Target, a bacterial NAD(P)-dependent oxidoreductase (possibly one domain of it): MNPKKIVLVTGGSRGIGAAAAKLFAKNGYSVCINYKSNEVAALKTAQEILEFGGTCITVQADVSNEKDVINLFSTIDQKLGHISVLVNNAGILKKQTRLEELTAERINEVFTTNVTGYFLCCREAVKRMSFKNGGSGGAIVNVSSGNCQDS

Starting design, a 78-residue minibinder: MSSEFVVIITFDGDGILTVIIEKGDEVYLYTLDLEKDSIDDLEKKLEDDDFTEEEVAAIRDILEEIVEAGVIPLFARN

Co-folded model of the target and the binder:
Amino acid sequence: MNPKKIVLVTGGSRGIGAAAAKLFAKNGYSVCINYKSNEVAALKTAQEILEFGGTCITVQADVSNEKDVINLFSTIDQKLGHISVLVNNAGILKKQTRLEELTAERINEVFTTNVTGYFLCCREAVKRMSFKNGGSGGAIVNVSSGNCQDS
Amino acid sequence: MSSEFVVIITFDGDGILTVIIEKGDEVYLYTLDLEKDSIDDLEKKLEDDDFTEEEVAAIRDILEEIVEAGVIPLFARN
């Protein structure tokens, strides 16, 4: 059993998030499924992962709430370890006409996006992945959806 | 080789993929149009920025794993 591959999927109870969670688990990742309100769907996805021999936890968190995000990442640290992949899927990308700037100098500032939840999760993920903090690198995938719901 | 990466991928719904790569203290930004560009096009841009063959392969492996997970549709157009 080797938990060195760890992915967080935000909004992972249904849709693209649930599908990604299952595929990462099939590729040897320990998976954290985040959900905001739809615990039943999140547990169903987690059970599917467990049934094919994957490793999975579920964590309730509102990713637009900073305390929830800090707790989410701390829970992952305690139960699985430091994440190597973040799939940002839970944010509601409103039809914003303005994106904040991307800076080539600061990876923490790369995602000054129009969705606060994407930023908070990116910040916490980069803290764990960045070599400046003793991390080993990793990947963050931001999925933009005009109508992503986590019910 | 020497570098481990943080790769940040944003798919913003208009078919544009933004790839940001942290390599040590350096940050690189690439934009791909999924209707026109492929992973091979990104690899060419990386080579133009003097990434080594080993570094390009590592980045390709990361992207392929993300595509295989179904999060972005890069290979669905091939």

The binder's first strand pairs with the target strand running from Gly138 to Asn142, while its helices lie near target Phe24 and Tyr29. All structures here, and all judgments of whether binding rises, falls or holds, come from computation rather than measurement. Each trial alters the best design so far, and every substitution is in the binder.

What does tyrosine in place of Val6, in the first strand, do?

Prediction: The variant is expected to be a weaker binder. Valine packs against target Met129, whereas tyrosine yields no reliable pose, perhaps because its ring needs more room.

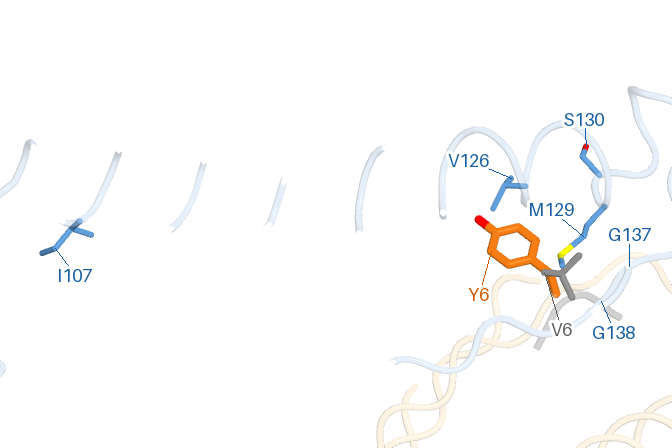
Tyrosine in place of Val6 near target Met129 and Val126, with the old side chain gray, the new one orange and target residues blue. Only one of the repeated predictions is pictured each time, with dashes for its possible hydrogen bonds; the description keeps to bonds found in a majority of the models.

How does phenylalanine in place of Ile8, on the same strand, fare?

Prediction: It scores below the starting design. Isoleucine nestles among target Ile107, Phe111 and Ile140. A rigid ring may fit that hydrophobic patch poorly, and the binder's placement becomes uncertain.

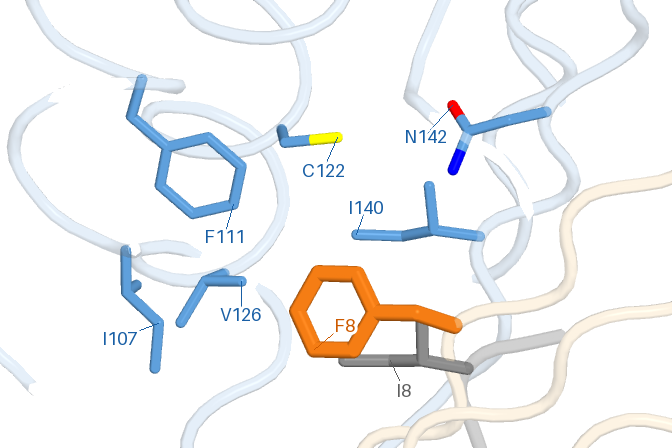
Phenylalanine in place of Ile8, with target Ile107, Phe111 and Ile140.

What about tryptophan in place of Ile66, in the second helix?

Prediction: Weaker binding is expected. Isoleucine rests on target Val141; the much larger indole may crowd it, though no dependable pose shows this.

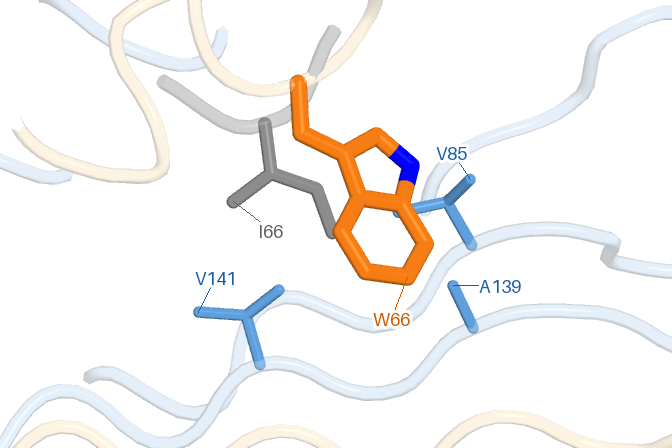
Tryptophan in place of Ile66, with target Val85, Ala139 and Val141.

What follows from leucine in place of Phe5, early in the first strand?

Prediction: It scores level with the starting design, which stays. Either residue supplies the backbone hydrogen bond to target Gly138, and losing binder Ile9's contact with target Val141 has little apparent cost.

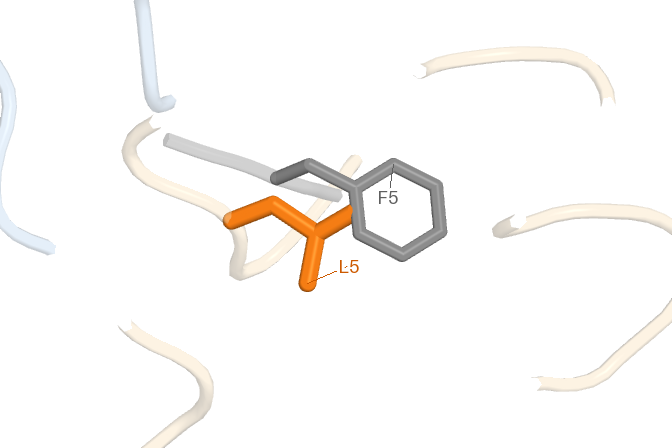
Leucine in place of Phe5, with no target residue near enough to draw.

How do proline in place of Phe5 and phenylalanine in place of Glu22 fare together?

Prediction: The pair scores below the starting design, with no trustworthy pose. Proline lacks the amide hydrogen used in strand pairing and could disturb the link to target Gly138. Glu22, in the second strand, only grazes target Ile107 and Ser130, but its replacement may also contribute.

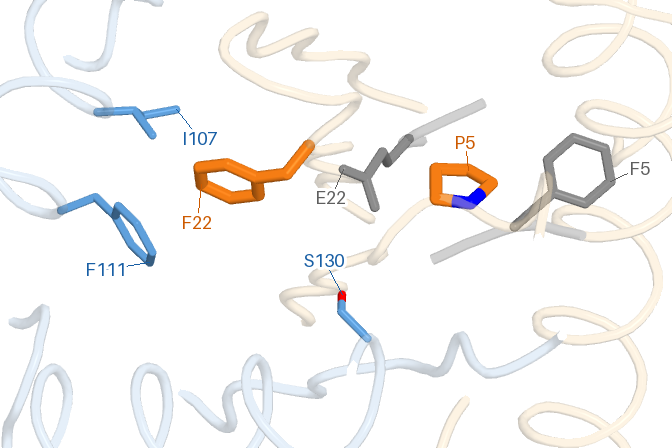
Proline in place of Phe5 and phenylalanine in place of Glu22, with target Ile107, Phe111 and Ser130.

And leucine in place of Ile8, with phenylalanine in place of Glu22?

Prediction: This is expected to be a weaker binder, and its pose is unresolved. Leucine branches differently and may fit less well against target Ile107, Phe111 and Ile140, though neither substitution is tested alone.

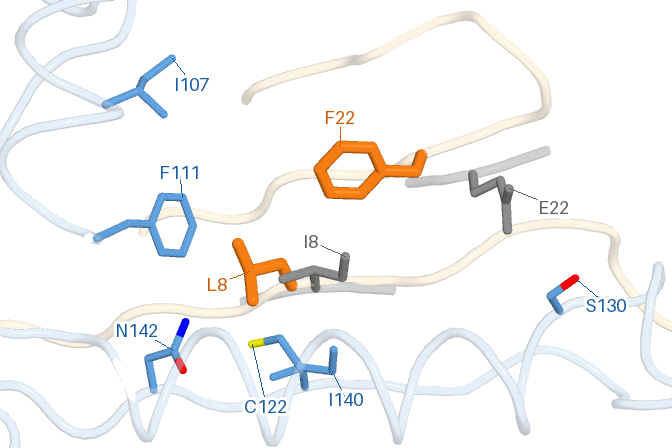
Leucine in place of Ile8 and phenylalanine in place of Glu22, with target Ile107, Phe111 and Ile140.

What comes of proline in place of Glu4 and asparagine in place of Leu29?

Prediction: The pair scores above the starting design and becomes the best design so far. The contacts do not explain why: loop position 4 goes from packing on target Phe131 to brushing it, and position 29, in the third strand, gives up target Leu102 without finding a steady partner.

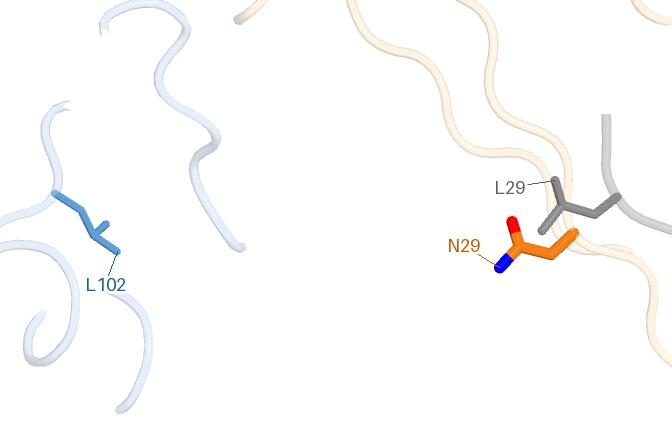
Asparagine in place of Leu29, with target Leu102.

How does tyrosine in place of Val7, midway along the first strand, fare?

Prediction: A much weaker binder is expected. Valine's backbone bonds to target Gly138 and Ile140. Tyrosine gives no credible pose, suggesting that its bulk obstructs the pairing.

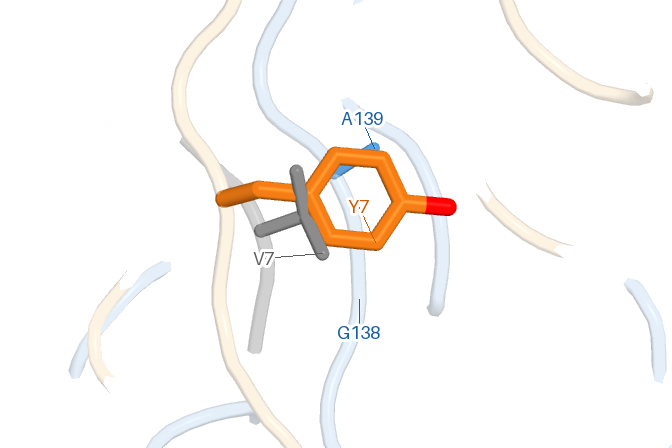
Tyrosine in place of Val7, with target Gly138 and Ala139.

What do aspartate in place of Glu22 and arginine in place of Glu65 do?

Prediction: Together they score below the best design so far. Aspartate packs on target Ile107, where glutamate skims target residues 130–132. In the second helix, arginine trades a hydrogen bond and packing with target Tyr29 for contacts with target Phe24 and Asn27, including a hydrogen bond to the latter. Either change could be responsible.

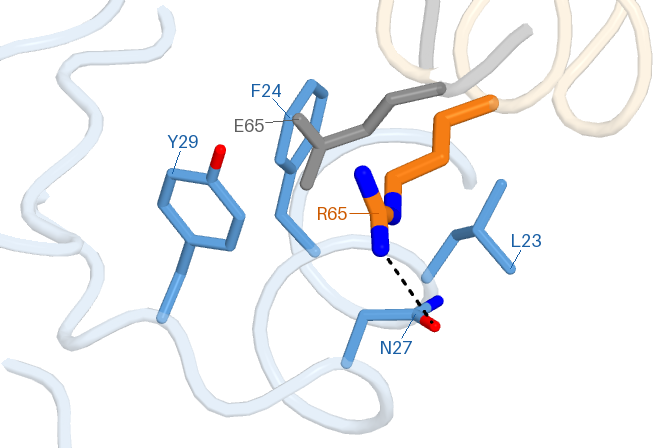
Arginine in place of Glu65, with the old binder overlaid on the new pose, near target Phe24, Asn27 and Tyr29.

What about arginine in place of Asp12 and leucine in place of Gly70, both in loops?

Prediction: Binding is expected to stay about the same, and neither is kept. Leucine packs on target Leu23, Phe24 and Asn27, while glycine only grazes Leu23. However, position 12 loses its backbone hydrogen bond to target Ser144, and binder Val71 leaves target Val87, so gains and losses may cancel.

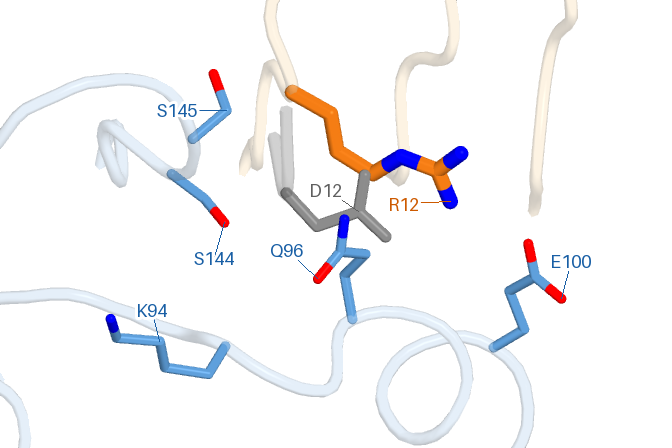
Arginine in place of Asp12, with target Lys94, Glu100 and Ser144.

How does asparagine in place of Asp25, in another loop, compare?

Prediction: It scores about even and is set aside. Both residues merely brush target Lys132, and asparagine also skims target Arg106, so the charge seems to matter little in this pose.

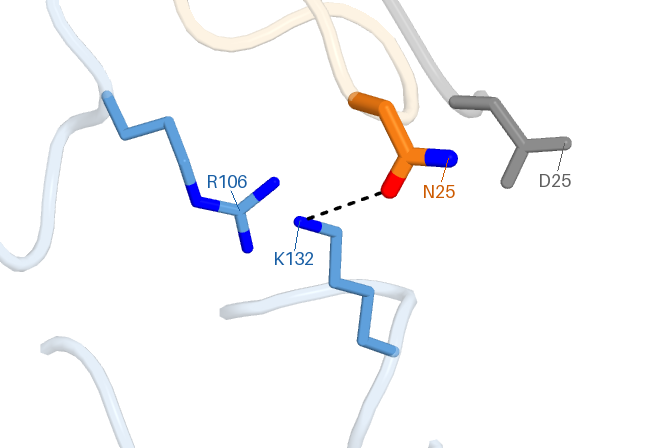
Asparagine in place of Asp25, with target Arg106 and Lys132.

What does tyrosine in place of Phe11, at the first strand's end, do?

Prediction: Similar binding is expected, so phenylalanine stays. The backbone bonds to target Asn142 and Ser144 survive the added hydroxyl. Binder Val7 gains contact with target Ala139, while binder Asp12 loses its bond to target Ser144.

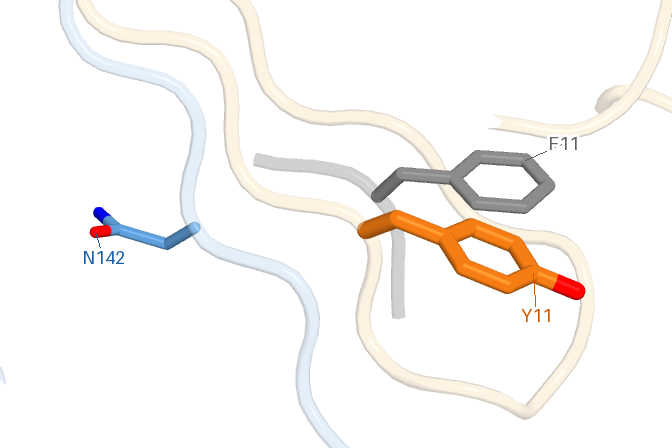
Tyrosine in place of Phe11, with target Asn142.

How do glutamine in place of Val6 and leucine in place of Val7 fare?

Prediction: They score far below the best design so far, without a reliable pose. The two valines pack on target Met129 and pair with target Gly138 and Ile140, respectively. Both branch at the beta carbon, which favors strands, and neither replacement does, but their separate effects are unknown.

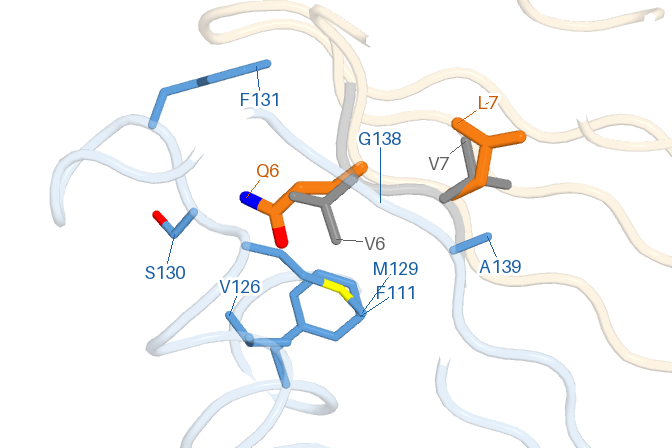
Glutamine in place of Val6 and leucine in place of Val7, with target Met129, Gly138 and Ala139.

What follows from valine in place of Ala69, in the second helix?

Prediction: This is expected to be a much stronger binder, and it is carried forward. Alanine packs only on target Phe24; valine also reaches target Leu23 and Asn27, with a backbone hydrogen bond to the latter. The pose shifts, bringing binder Ile66 onto target Phe24 and Val85, and binder Phe11 onto target Val141. This fuller packing seems to outweigh binder Val71 leaving target Val87 and Val141, and binder Asp12 losing its bond to target Ser144.

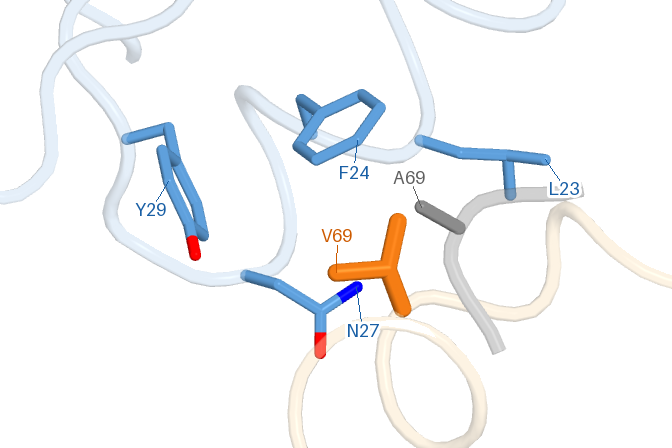
Valine in place of Ala69, with target Leu23, Phe24 and Asn27.

What about phenylalanine in place of Asp12?

Prediction: It scores above the best design so far and takes over. Aspartate now hardly reaches target Lys95 and Ser144, whereas the ring packs on target Leu99 and Leu102, probably shielding hydrophobic surface from water.

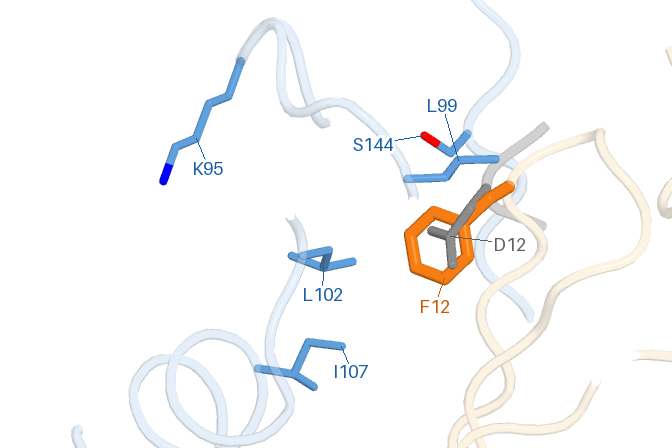
Phenylalanine in place of Asp12, with target Leu99 and Leu102.

How does isoleucine in place of Val6 compare?

Prediction: No real change in binding is expected, and valine remains. Isoleucine keeps the contacts with target Met129 and Ile140 and adds target Val126 and Ser130. One extra carbon appears to fit without helping.

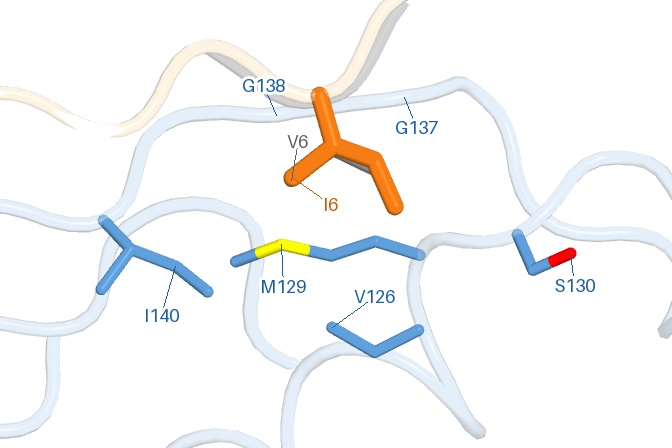
Isoleucine in place of Val6, with target Val126, Met129, Ser130 and Ile140.

What does glutamine in place of Phe5 do?

Prediction: It scores far below the best design so far. The backbone bond to target Gly138 holds, but the pose moves and binder Ser3 loses its bond to target Gly137. Since leucine is tolerated earlier, a hydrophobic side chain may help hold this stretch in position.

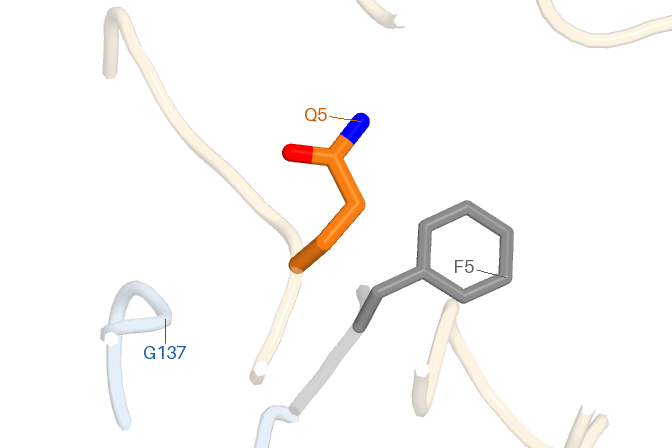
Glutamine in place of Phe5, with target Gly137.

How does isoleucine in place of Val7 fare?

Prediction: Much weaker binding is expected. Isoleucine keeps the backbone bonds to target Gly138 and Ile140 and adds packing on target Ala139, but the binder shifts. Its Ile66 gains target Val141, while its Ser3, Val6 and Phe11 lose contacts with target Gly137, Ile140 and Val141, respectively. Even one more carbon seems too much here.

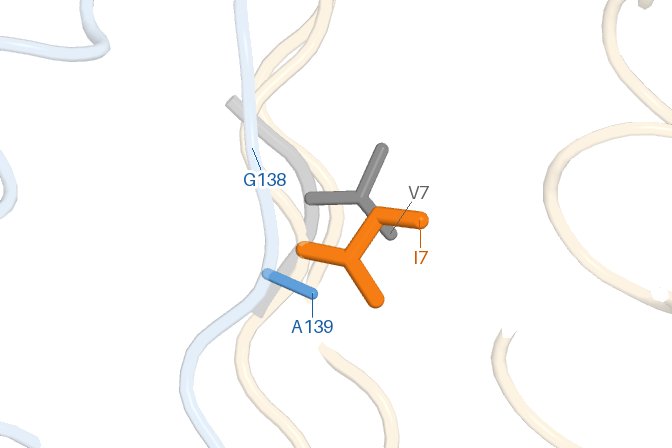
Isoleucine in place of Val7, with target Gly138 and Ala139.

What comes of aspartate in place of Phe11?

Prediction: It scores far below the best design so far. The backbone bonds to target Asn142 and Ser144 persist, but the ring's packing on target Val141 is gone, and a charge probably suits that nonpolar neighbor poorly. The pose shifts, and despite new contacts elsewhere, binder Val69 loses its bond to target Asn27 and binder Val6 and Val71 lose packing.

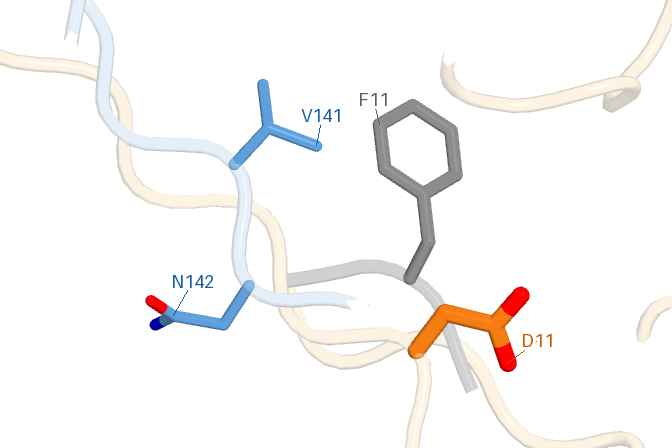
Aspartate in place of Phe11, with target Val141 and Asn142.

The overall best design carries Pro4, Phe12, Asn29 and Val69. It has a confidently modelled interface and is expected to be a much stronger binder than the starting design.

Final design: MSSPFVVIITFFGDGILTVIIEKGDEVYNYTLDLEKDSIDDLEKKLEDDDFTEEEVAAIRDILEEIVEVGVIPLFARN

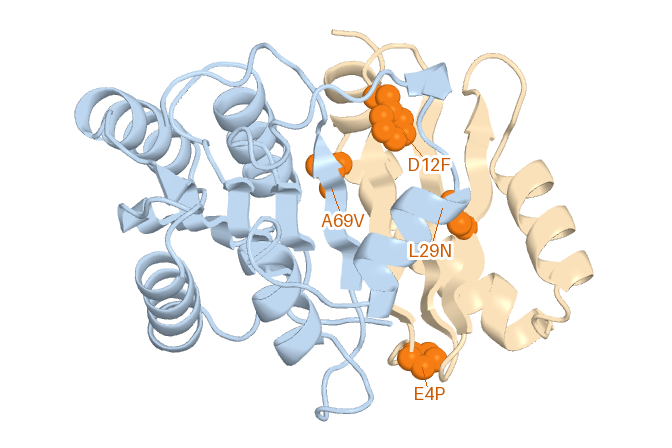
The final complex, with the target pale blue, the binder pale orange and the substituted side chains as orange spheres.

The predictions favor a binder whose residues 3–11 pair through the backbone with target residues 136–144. Along that strand, they favor phenylalanine or leucine at 5, valine or isoleucine at 6 against target Met129, valine at 7, isoleucine at 8 against target Ile140, and an aromatic ring at 11 by target Val141. Beyond it, they favor phenylalanine at 12 on target Leu99 and Leu102, and isoleucine at 66 with valine at 69 around target Phe24. Binder Val71, Leu74 and Phe75 extend the modelled hydrophobic contact along the target helix bearing Ala20, though they go untested, and Pro4 and Asn29 are supported only as a pair.

The predictions disfavor the large rings tried at binder positions 6, 7, 8 and 66, anything bigger than valine at 7, glutamine at 5 and aspartate at 11. Added contacts appear to help most when they cover hydrophobic target surface and leave the strand pairing intact.